The nanobody covered a surface of the MqsA family antitoxin, from a Pseudomonadota type II toxin-antitoxin system, where a helix lay beside an exposed strand edge.

Target sequence: MKCPVCGAADLVHDTRDVPYAYKGETILIKHVTGEFCSSCSESVLDLAESDRVMKEMREFSKRVGAPRQL

Starting nanobody: EVQLQASGGGLVQPGGSLRLSCAASGISFSDYHTSWYRQAPGKQREVVATIEGESITAYQDSVEGRFTISRDMAKNTVYLQMNSLKPEDTAVYFCNAQDIADENIQYWGQGTQVTVSS

A model of the two together, with the target as the first chain:
């Protein structure tokens, strides 16, 4: 119920778009469902949603770090 | 050289608490997905908790609400706070850091034993 990181606020179950930045580039990860802290930026996902989000982060990060194709 | 140093395990009674630590040198955790895994005797290693990016966390259903993964970037250290421990939490716990862009680049800490027994 309470945010496990800050302890100041309850987690709120929601579906939100979550920004992710990697090496100066930003993507918006769509439709992330989980528990969000109303006081800090912490979020808690189940493992299945976390796996989906991690794969999106990795695909984005590979593009940012990839050699130019031209 | 990259090193992950895990510590904080021990013997504790059911309902007790422990805090595991994993300090890194040679990498910054900000560039890695960081996780705690555990392995009980005769079982496969399983993910317990993970941090993705800066502040997205996830937990195995059996530990959610009892365990908290966190990190302190000033100390380059990842923690696992384990509360309300049960005998089924008995395992060797491992920290892991996996490169965000290249899943083939990852590092493991040495295991730390957690034993929950009366």
């Amino acid at each position: 119920m309470k945010c496990p990181v800050c302890g100041a606020a309850d987690l709120v179950h929601d579906t939100r778009d979550v920004p992710y930045a990697y090496k100066g580039e930003t993507i918006l990860i769509k439709h992330v469902t989980g528990e969000f802290c109303s006081s800090c930026s912490e979020s808690v996902l189940d493992l299945a949603e976390s796996d989906r989000v991690m794969k999106e982060m990795r695909e984005f990060s590979k593009r940012v770090g990839a050699p130019r194709q031209l | 050289e990259v090193q992950l140093q895990a510590s904080g395990g021990g013997l504790v009674q059911p309902g007790g608490s422990l805090r595991l630590s994993c300090a890194a040198s040679g990498i910054s955790f900000s560039d890695y997905h960081t996780s705690w895994y555990r392995q009980a005797p005769g079982k496969q290693r399983e993910v317990v908790a993970t941090i993705e990016g800066e502040s997205i966390t996830a937990y195995q259903d059996s530990v959610e609400g009892r365990f908290t993964i966190s990190r302190d970037m000033a100390k380059n250290t990842v923690y696992l706070q384990m509360n309300s421990l049960k005998p089924e939490d008995t395992a060797v716990y491992f920290c892991n850091a996996q490169d965000i862009a290249d899943e083939n680049i990852q590092y493991w800490g040495q295991g730390t034993q957690v034993t929950v027994s009366s």

Numbering was sequential along each chain, not by an antibody scheme. The binder's CDR2 paired with the target strand from Ser43 to Leu45, while all three CDRs met the helix between Leu47 and Lys62. All structures were computed, and each verdict on binding was a prediction from a modelled interface, not a measurement.

## Mutant 1: A58G and Y59W

Swapping A58G and Y59W into CDR2 was predicted to weaken binding. Binder Ala58 had rested against target Leu47, which glycine only grazed. Trp59 kept the tyrosine's contact with target Val44 and added a backbone hydrogen bond to Leu45. Lost packing, a looser backbone or the larger ring could each have been responsible, and the starting design remained the current lead.

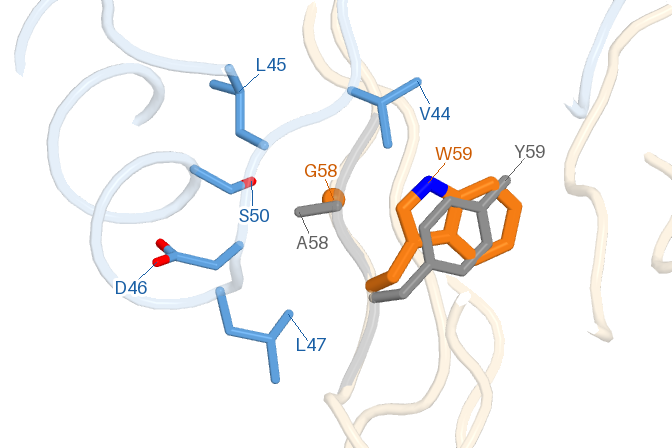
Y59W and A58G near target Val44, Leu45 and Leu47, with old side chains in gray, new ones in orange and target residues in blue. Throughout, dashed lines are the polar contacts of just the one model drawn; the text counts only contacts that most of the models share.

## Mutant 2: H33W and G53Y

With H33W in CDR1 and G53Y in CDR2, the modelled interface was about as good as before. Trp33 retained the histidine's contacts with target Met54 and Met57 and reached Arg58. Tyr53 lay against target Tyr20 and Met57, which glycine had hardly met, and hydrogen-bonded to the Ala21 backbone. Binder Glu52, however, lost packing on Ser50 and Met57, perhaps offsetting these gains. Neither swap was kept.

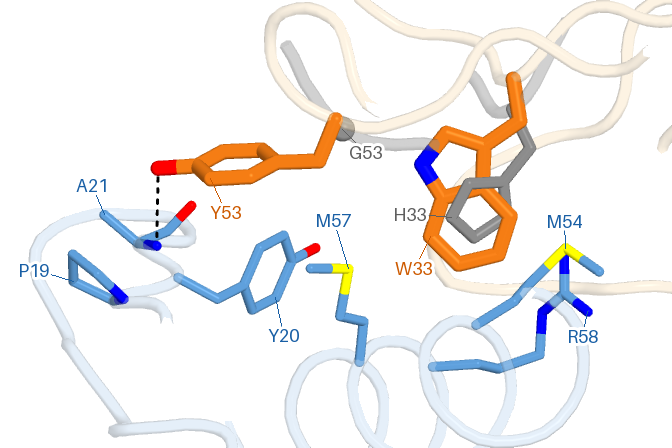
H33W and G53Y with target Tyr20, Ala21, Met54, Met57 and Arg58.

## Mutant 3: H33F

H33F alone was predicted to strengthen binding. Like histidine, Phe33 lay on target Met54 and Met57, but it also packed against Arg58. A nonpolar ring plausibly suited the methionines and the arginine's hydrocarbon stem better than a polar imidazole. Elsewhere, binder Tyr59 gained a backbone hydrogen bond to target Leu45, while Glu103 lost its salt bridge to Arg58. This mutant became the current lead.

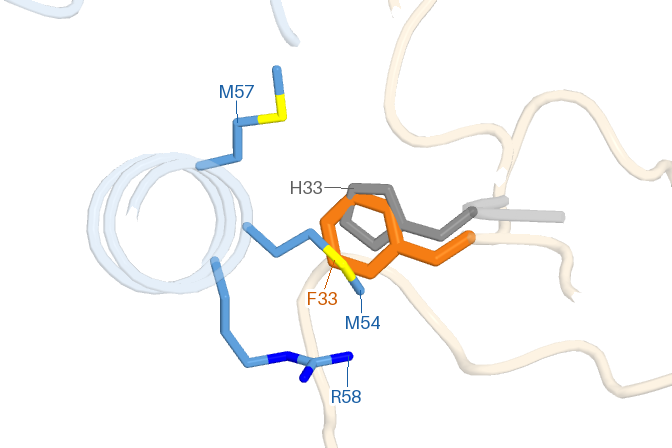
H33F against target Met54, Met57 and Arg58.

## Mutant 4: I56V

The CDR2 swap I56V was predicted to be tolerated, without benefit. Valine packed on target Leu45 as isoleucine had, and binder Glu103 regained its salt bridge to Arg58. The shorter branched side chain apparently sufficed for this hydrophobic contact. The current lead kept Ile56.

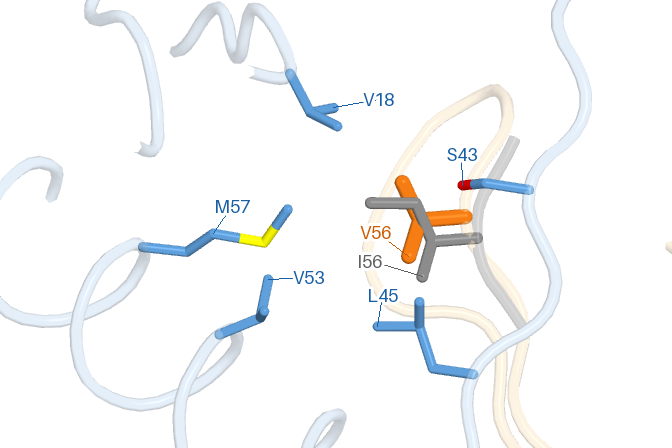
I56V near target Val18, Leu45 and Val53.

## Mutant 5: T50N and A58R

Together, T50N and A58R in CDR2 were expected neither to help nor to hurt. Binder Asn50, like threonine, stayed at the fringe of the target helix. Binder Arg58 leaned on target Leu47 and Ser50, whereas the current lead's alanine touched Leu45. The binder also lost the Val47 contact with Leu47 and the Tyr59 backbone bond to Leu45. Contacts seemed merely to have been traded, and the pair was dropped.

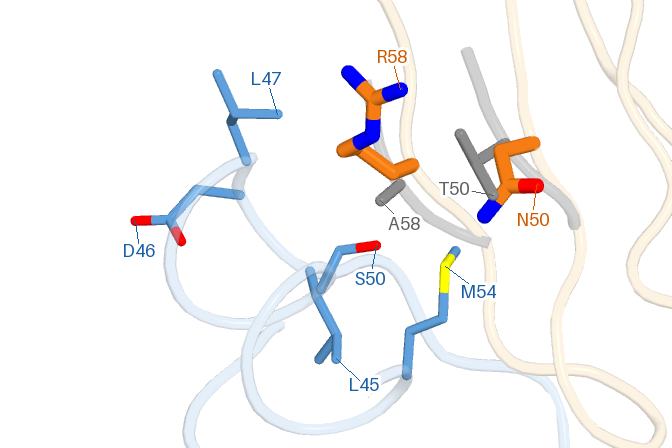
A58R and T50N beside target Leu45, Leu47, Ser50 and Met54.

## Mutant 6: E52I and I100S

Combining E52I in CDR2 with I100S in CDR3 made little predicted difference. Ile52 gave up the glutamate's hydrogen bond to target Ser50 and settled against Val53, Met54 and Met57. Ser100 lost the isoleucine's packing on target Tyr22 and its backbone hydrogen bond to Arg58. A hydrophobic gain at one site may have cancelled a loss at the other. The current lead stood.

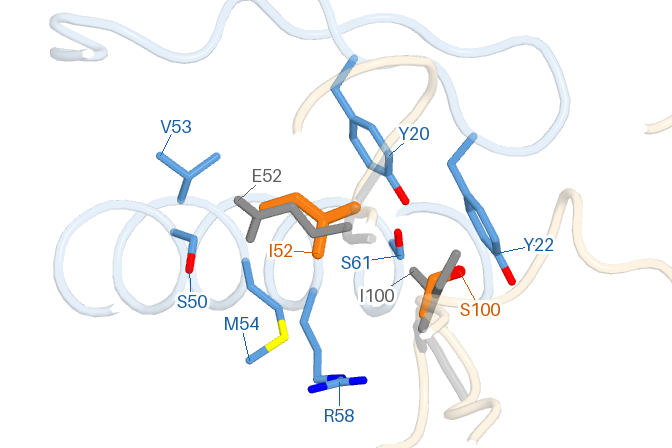
E52I and I100S with target Tyr22, Ser50, Val53, Met54 and Arg58.

## Mutant 7: I100Y

I100Y left predicted binding essentially unchanged. Tyr100 packed on target Tyr22, as isoleucine had, but lacked the backbone hydrogen bond to Arg58, which instead formed a salt bridge with binder Glu103. An aromatic ring seemed to offer nothing beyond an aliphatic side chain here, and Ile100 stayed.

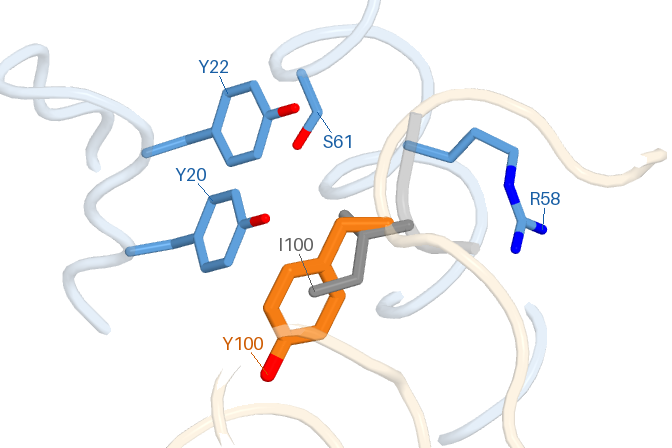
I100Y beside target Tyr20, Tyr22, Arg58 and Ser61.

## Mutant 8: A101V

The modelled interface neither improved nor deteriorated with A101V in CDR3. Alanine had touched target Ser61, and valine extended to Tyr22 and Lys62 as well. Binder Glu103 formed its salt bridge with target Arg58, while Gln98 stopped packing there. The extra bulk apparently fitted without adding much, and it was not adopted.

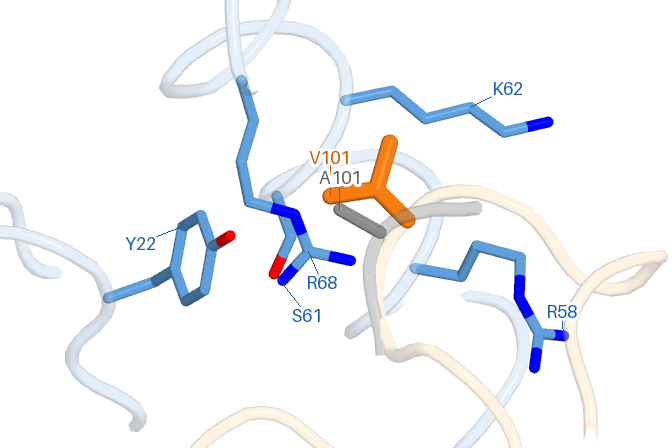
A101V among target Tyr22, Ser61 and Lys62.

## Mutant 9: Y59E

On its own, Y59E was predicted to be damaging. Glu59 preserved both the tyrosine's packing on target Val44 and its backbone hydrogen bond to Leu45, so the contacts did not explain the decline. Possibly a carboxylate was costly to shield from water beside a valine. The current lead retained Tyr59.

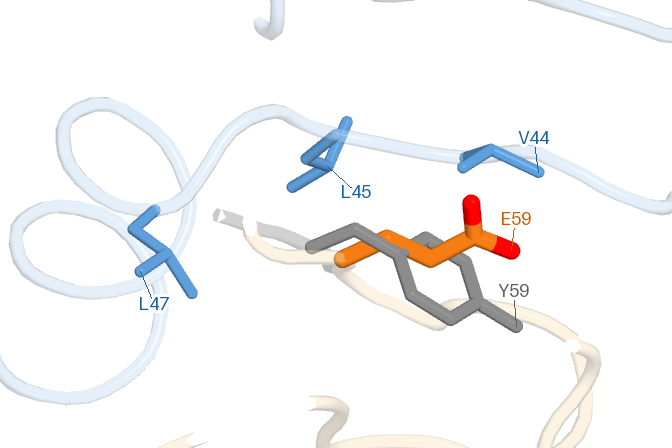
Y59E next to target Val44, Leu45 and Leu47.

## Mutant 10: E52M

E52M was predicted to be neutral. Methionine lost the glutamate's hydrogen bond to target Ser50, kept its packing on Ser50 and Met54, and added Met57. This suggested that nonpolar contact could replace the hydrogen bond, but that hydrophobicity alone guaranteed no gain. The swap was not carried forward.

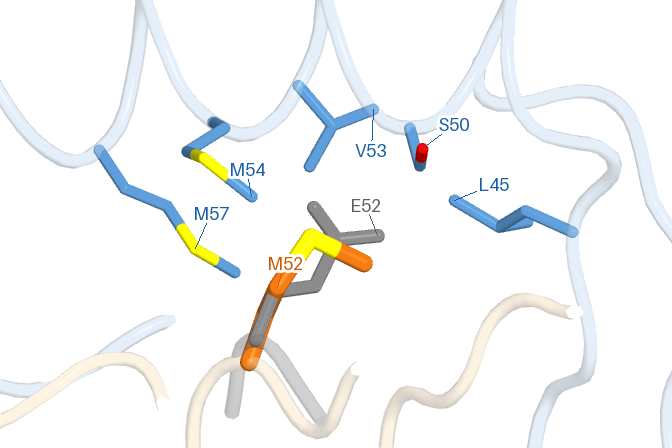
E52M facing target Ser50, Val53, Met54 and Met57.

## Mutant 11: E52L and G53S

The modelled interface improved with the neighbouring swaps E52L and G53S. Leu52 exchanged the hydrogen bond to target Ser50 for packing across Ser50, Val53, Met54 and Met57. Ser53 rested on target Tyr20, where glycine had made no lasting contact. Leucine may have matched the helix face well, and serine may have steadied the loop, but neither was tested alone. Both passed into the current lead, alongside Phe33.

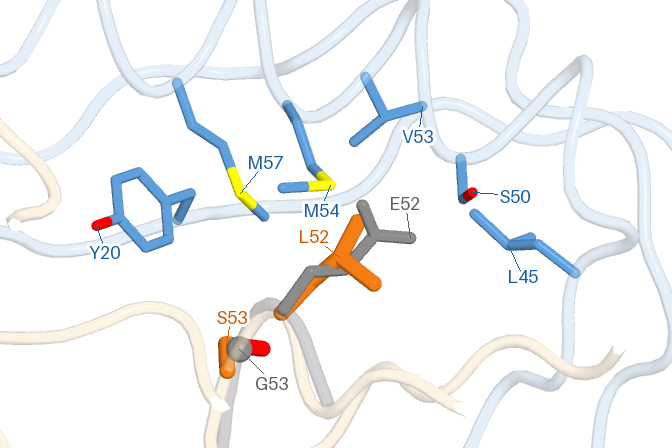
E52L and G53S with target Tyr20, Ser50, Val53, Met54 and Met57.

## Mutant 12: L52R and D99T

L52R, paired with D99T in CDR3, was expected to hurt. Arg52 hydrogen-bonded to target Ser50 and formed a salt bridge with Asp51, but abandoned the leucine's packing on Ser50 and Val53. Thr99 kept the aspartate's backbone bond to target Arg58, while binder Asp31 lost its salt bridge to Lys23. The new polar contacts may not have repaid the lost packing, although removing a negative charge near Arg58 could also have mattered. Both swaps were discarded.

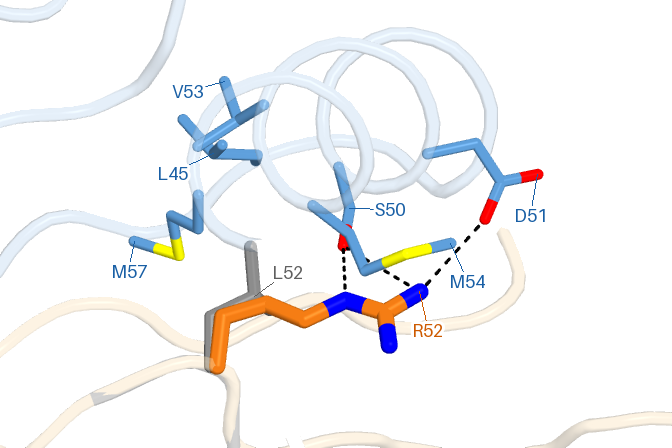
L52R near target Ser50, Asp51, Val53, Met54 and Met57.

## Mutant 13: Q98L and E103D

The CDR3 swaps Q98L and E103D were predicted to be tolerated, with no net gain. Leu98 packed on target Arg58 in place of the glutamine's hydrogen bond. The shorter Asp103 still touched Arg58 but lost the salt bridge to Lys62, and binder Ala101 picked up target Tyr22. These polar links appeared replaceable, perhaps because water competed for them. The current lead was unchanged.

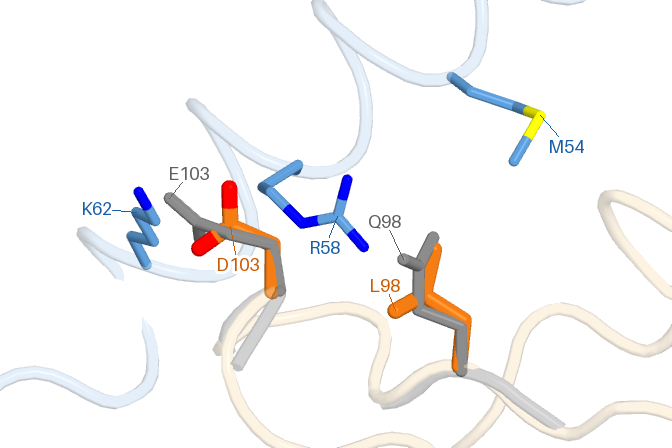
E103D and Q98L around target Met54, Arg58 and Lys62.

## Mutant 14: I56Y and Y59H

Introducing I56Y and Y59H was predicted to weaken binding sharply. Tyr56 kept the isoleucine's contact with target Val18 but left Leu45 for Ser43 and Met57. His59 lost both the packing on target Val44 and the backbone bond to Leu45, and binder Ser55 lost one of its hydrogen bonds to Ser43. The strand pairing seemed to have loosened, though the blame could not be divided between the swaps. Neither was retained.

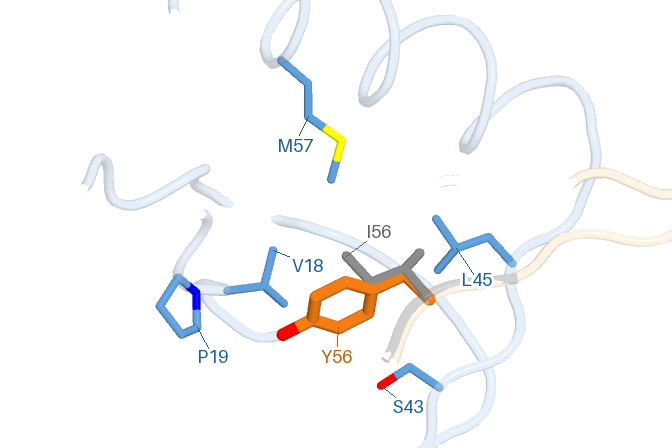
I56Y among target Val18, Ser43, Leu45 and Met57.

## Mutant 15: T50Q and S55G

Predicted binding held steady with T50Q and S55G in CDR2. Binder Gln50 hydrogen-bonded to target Ser50, whereas threonine had only brushed Met54. Gly55 preserved the backbone-to-backbone bond with target Ser43 but lost the serine's additional bond to that residue. The main-chain pairing, which needs no side chain, may have been what counted. The current lead stayed in place.

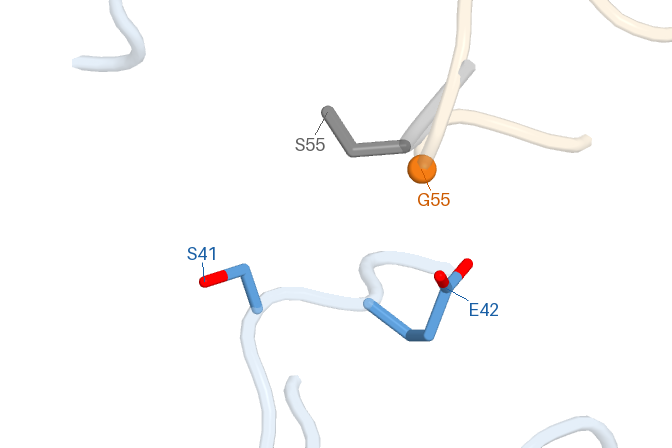
S55G near target Ser41 and Glu42.

## Mutant 16: F33Y and S55G

When F33Y accompanied S55G, the modelled interface deteriorated. Tyr33 kept the ring contacts with target Met54, Met57 and Arg58 and added hydrogen bonds to the backbone of Met54 and Arg58. Gly55 again kept only the main-chain pairing with Ser43. Since S55G had been tolerated alongside T50Q, the likelier cause was a hydroxyl pressed against a largely nonpolar patch, though Gln50 might have masked a cost of glycine. The pair was not kept.

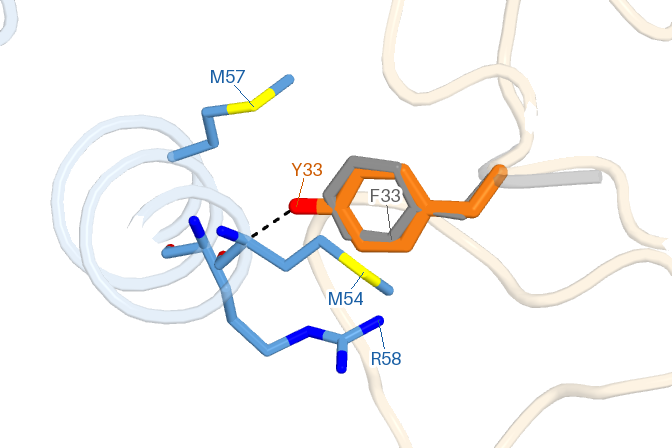
F33Y against target Met54, Met57 and Arg58.

## What the predictions favored

The best design was mutant 11, carrying H33F, E52L and G53S. It was predicted to bind far better than the starting nanobody, although confidence in its modelled interface was only moderate.

Final nanobody: EVQLQASGGGLVQPGGSLRLSCAASGISFSDYFTSWYRQAPGKQREVVATILSESITAYQDSVEGRFTISRDMAKNTVYLQMNSLKPEDTAVYFCNAQDIADENIQYWGQGTQVTVSS

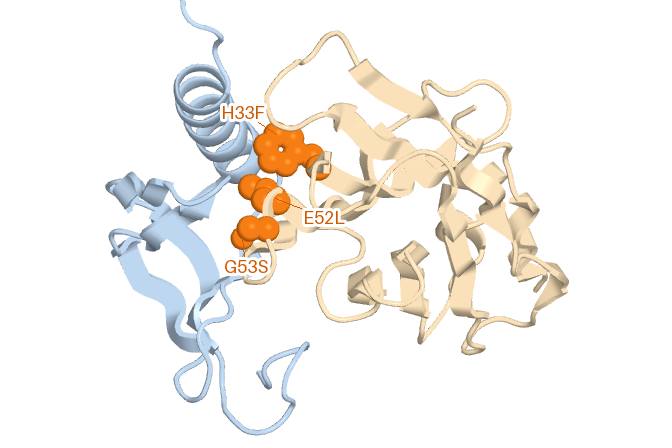
The whole final complex, with the target in pale blue, the binder in pale orange and the side chains that differ from the start as orange spheres.

On the target helix, the predictions favored nonpolar cover for Val53, Met54, Met57 and the stem of Arg58. Phenylalanine at binder position 33 was the only swap shown to be advantageous by itself. Leucine at 52 was favored together with serine at 53, which touched target Tyr20.

Along the target strand from Ser43 to Leu45, they favored intact backbone pairing through binder Ser55, Thr57 and Tyr59, with isoleucine or valine at 56 packing on Leu45. Tyr59, lying on target Val44, was best left alone, as every mutant replacing it fared worse. CDR3 was more permissive, accepting several side chains near target Tyr22, Arg58 and Lys62 without predicted gain.

The changes to avoid were glutamate at binder position 59 and, less certainly because they came in pairs, tyrosine at 33 or 56, arginine at 52, glycine at 58, and histidine or tryptophan at 59. Added hydrogen bonds and salt bridges were no reliable guide, and the predictions favored well-fitted nonpolar side chains next to an undisturbed strand pairing.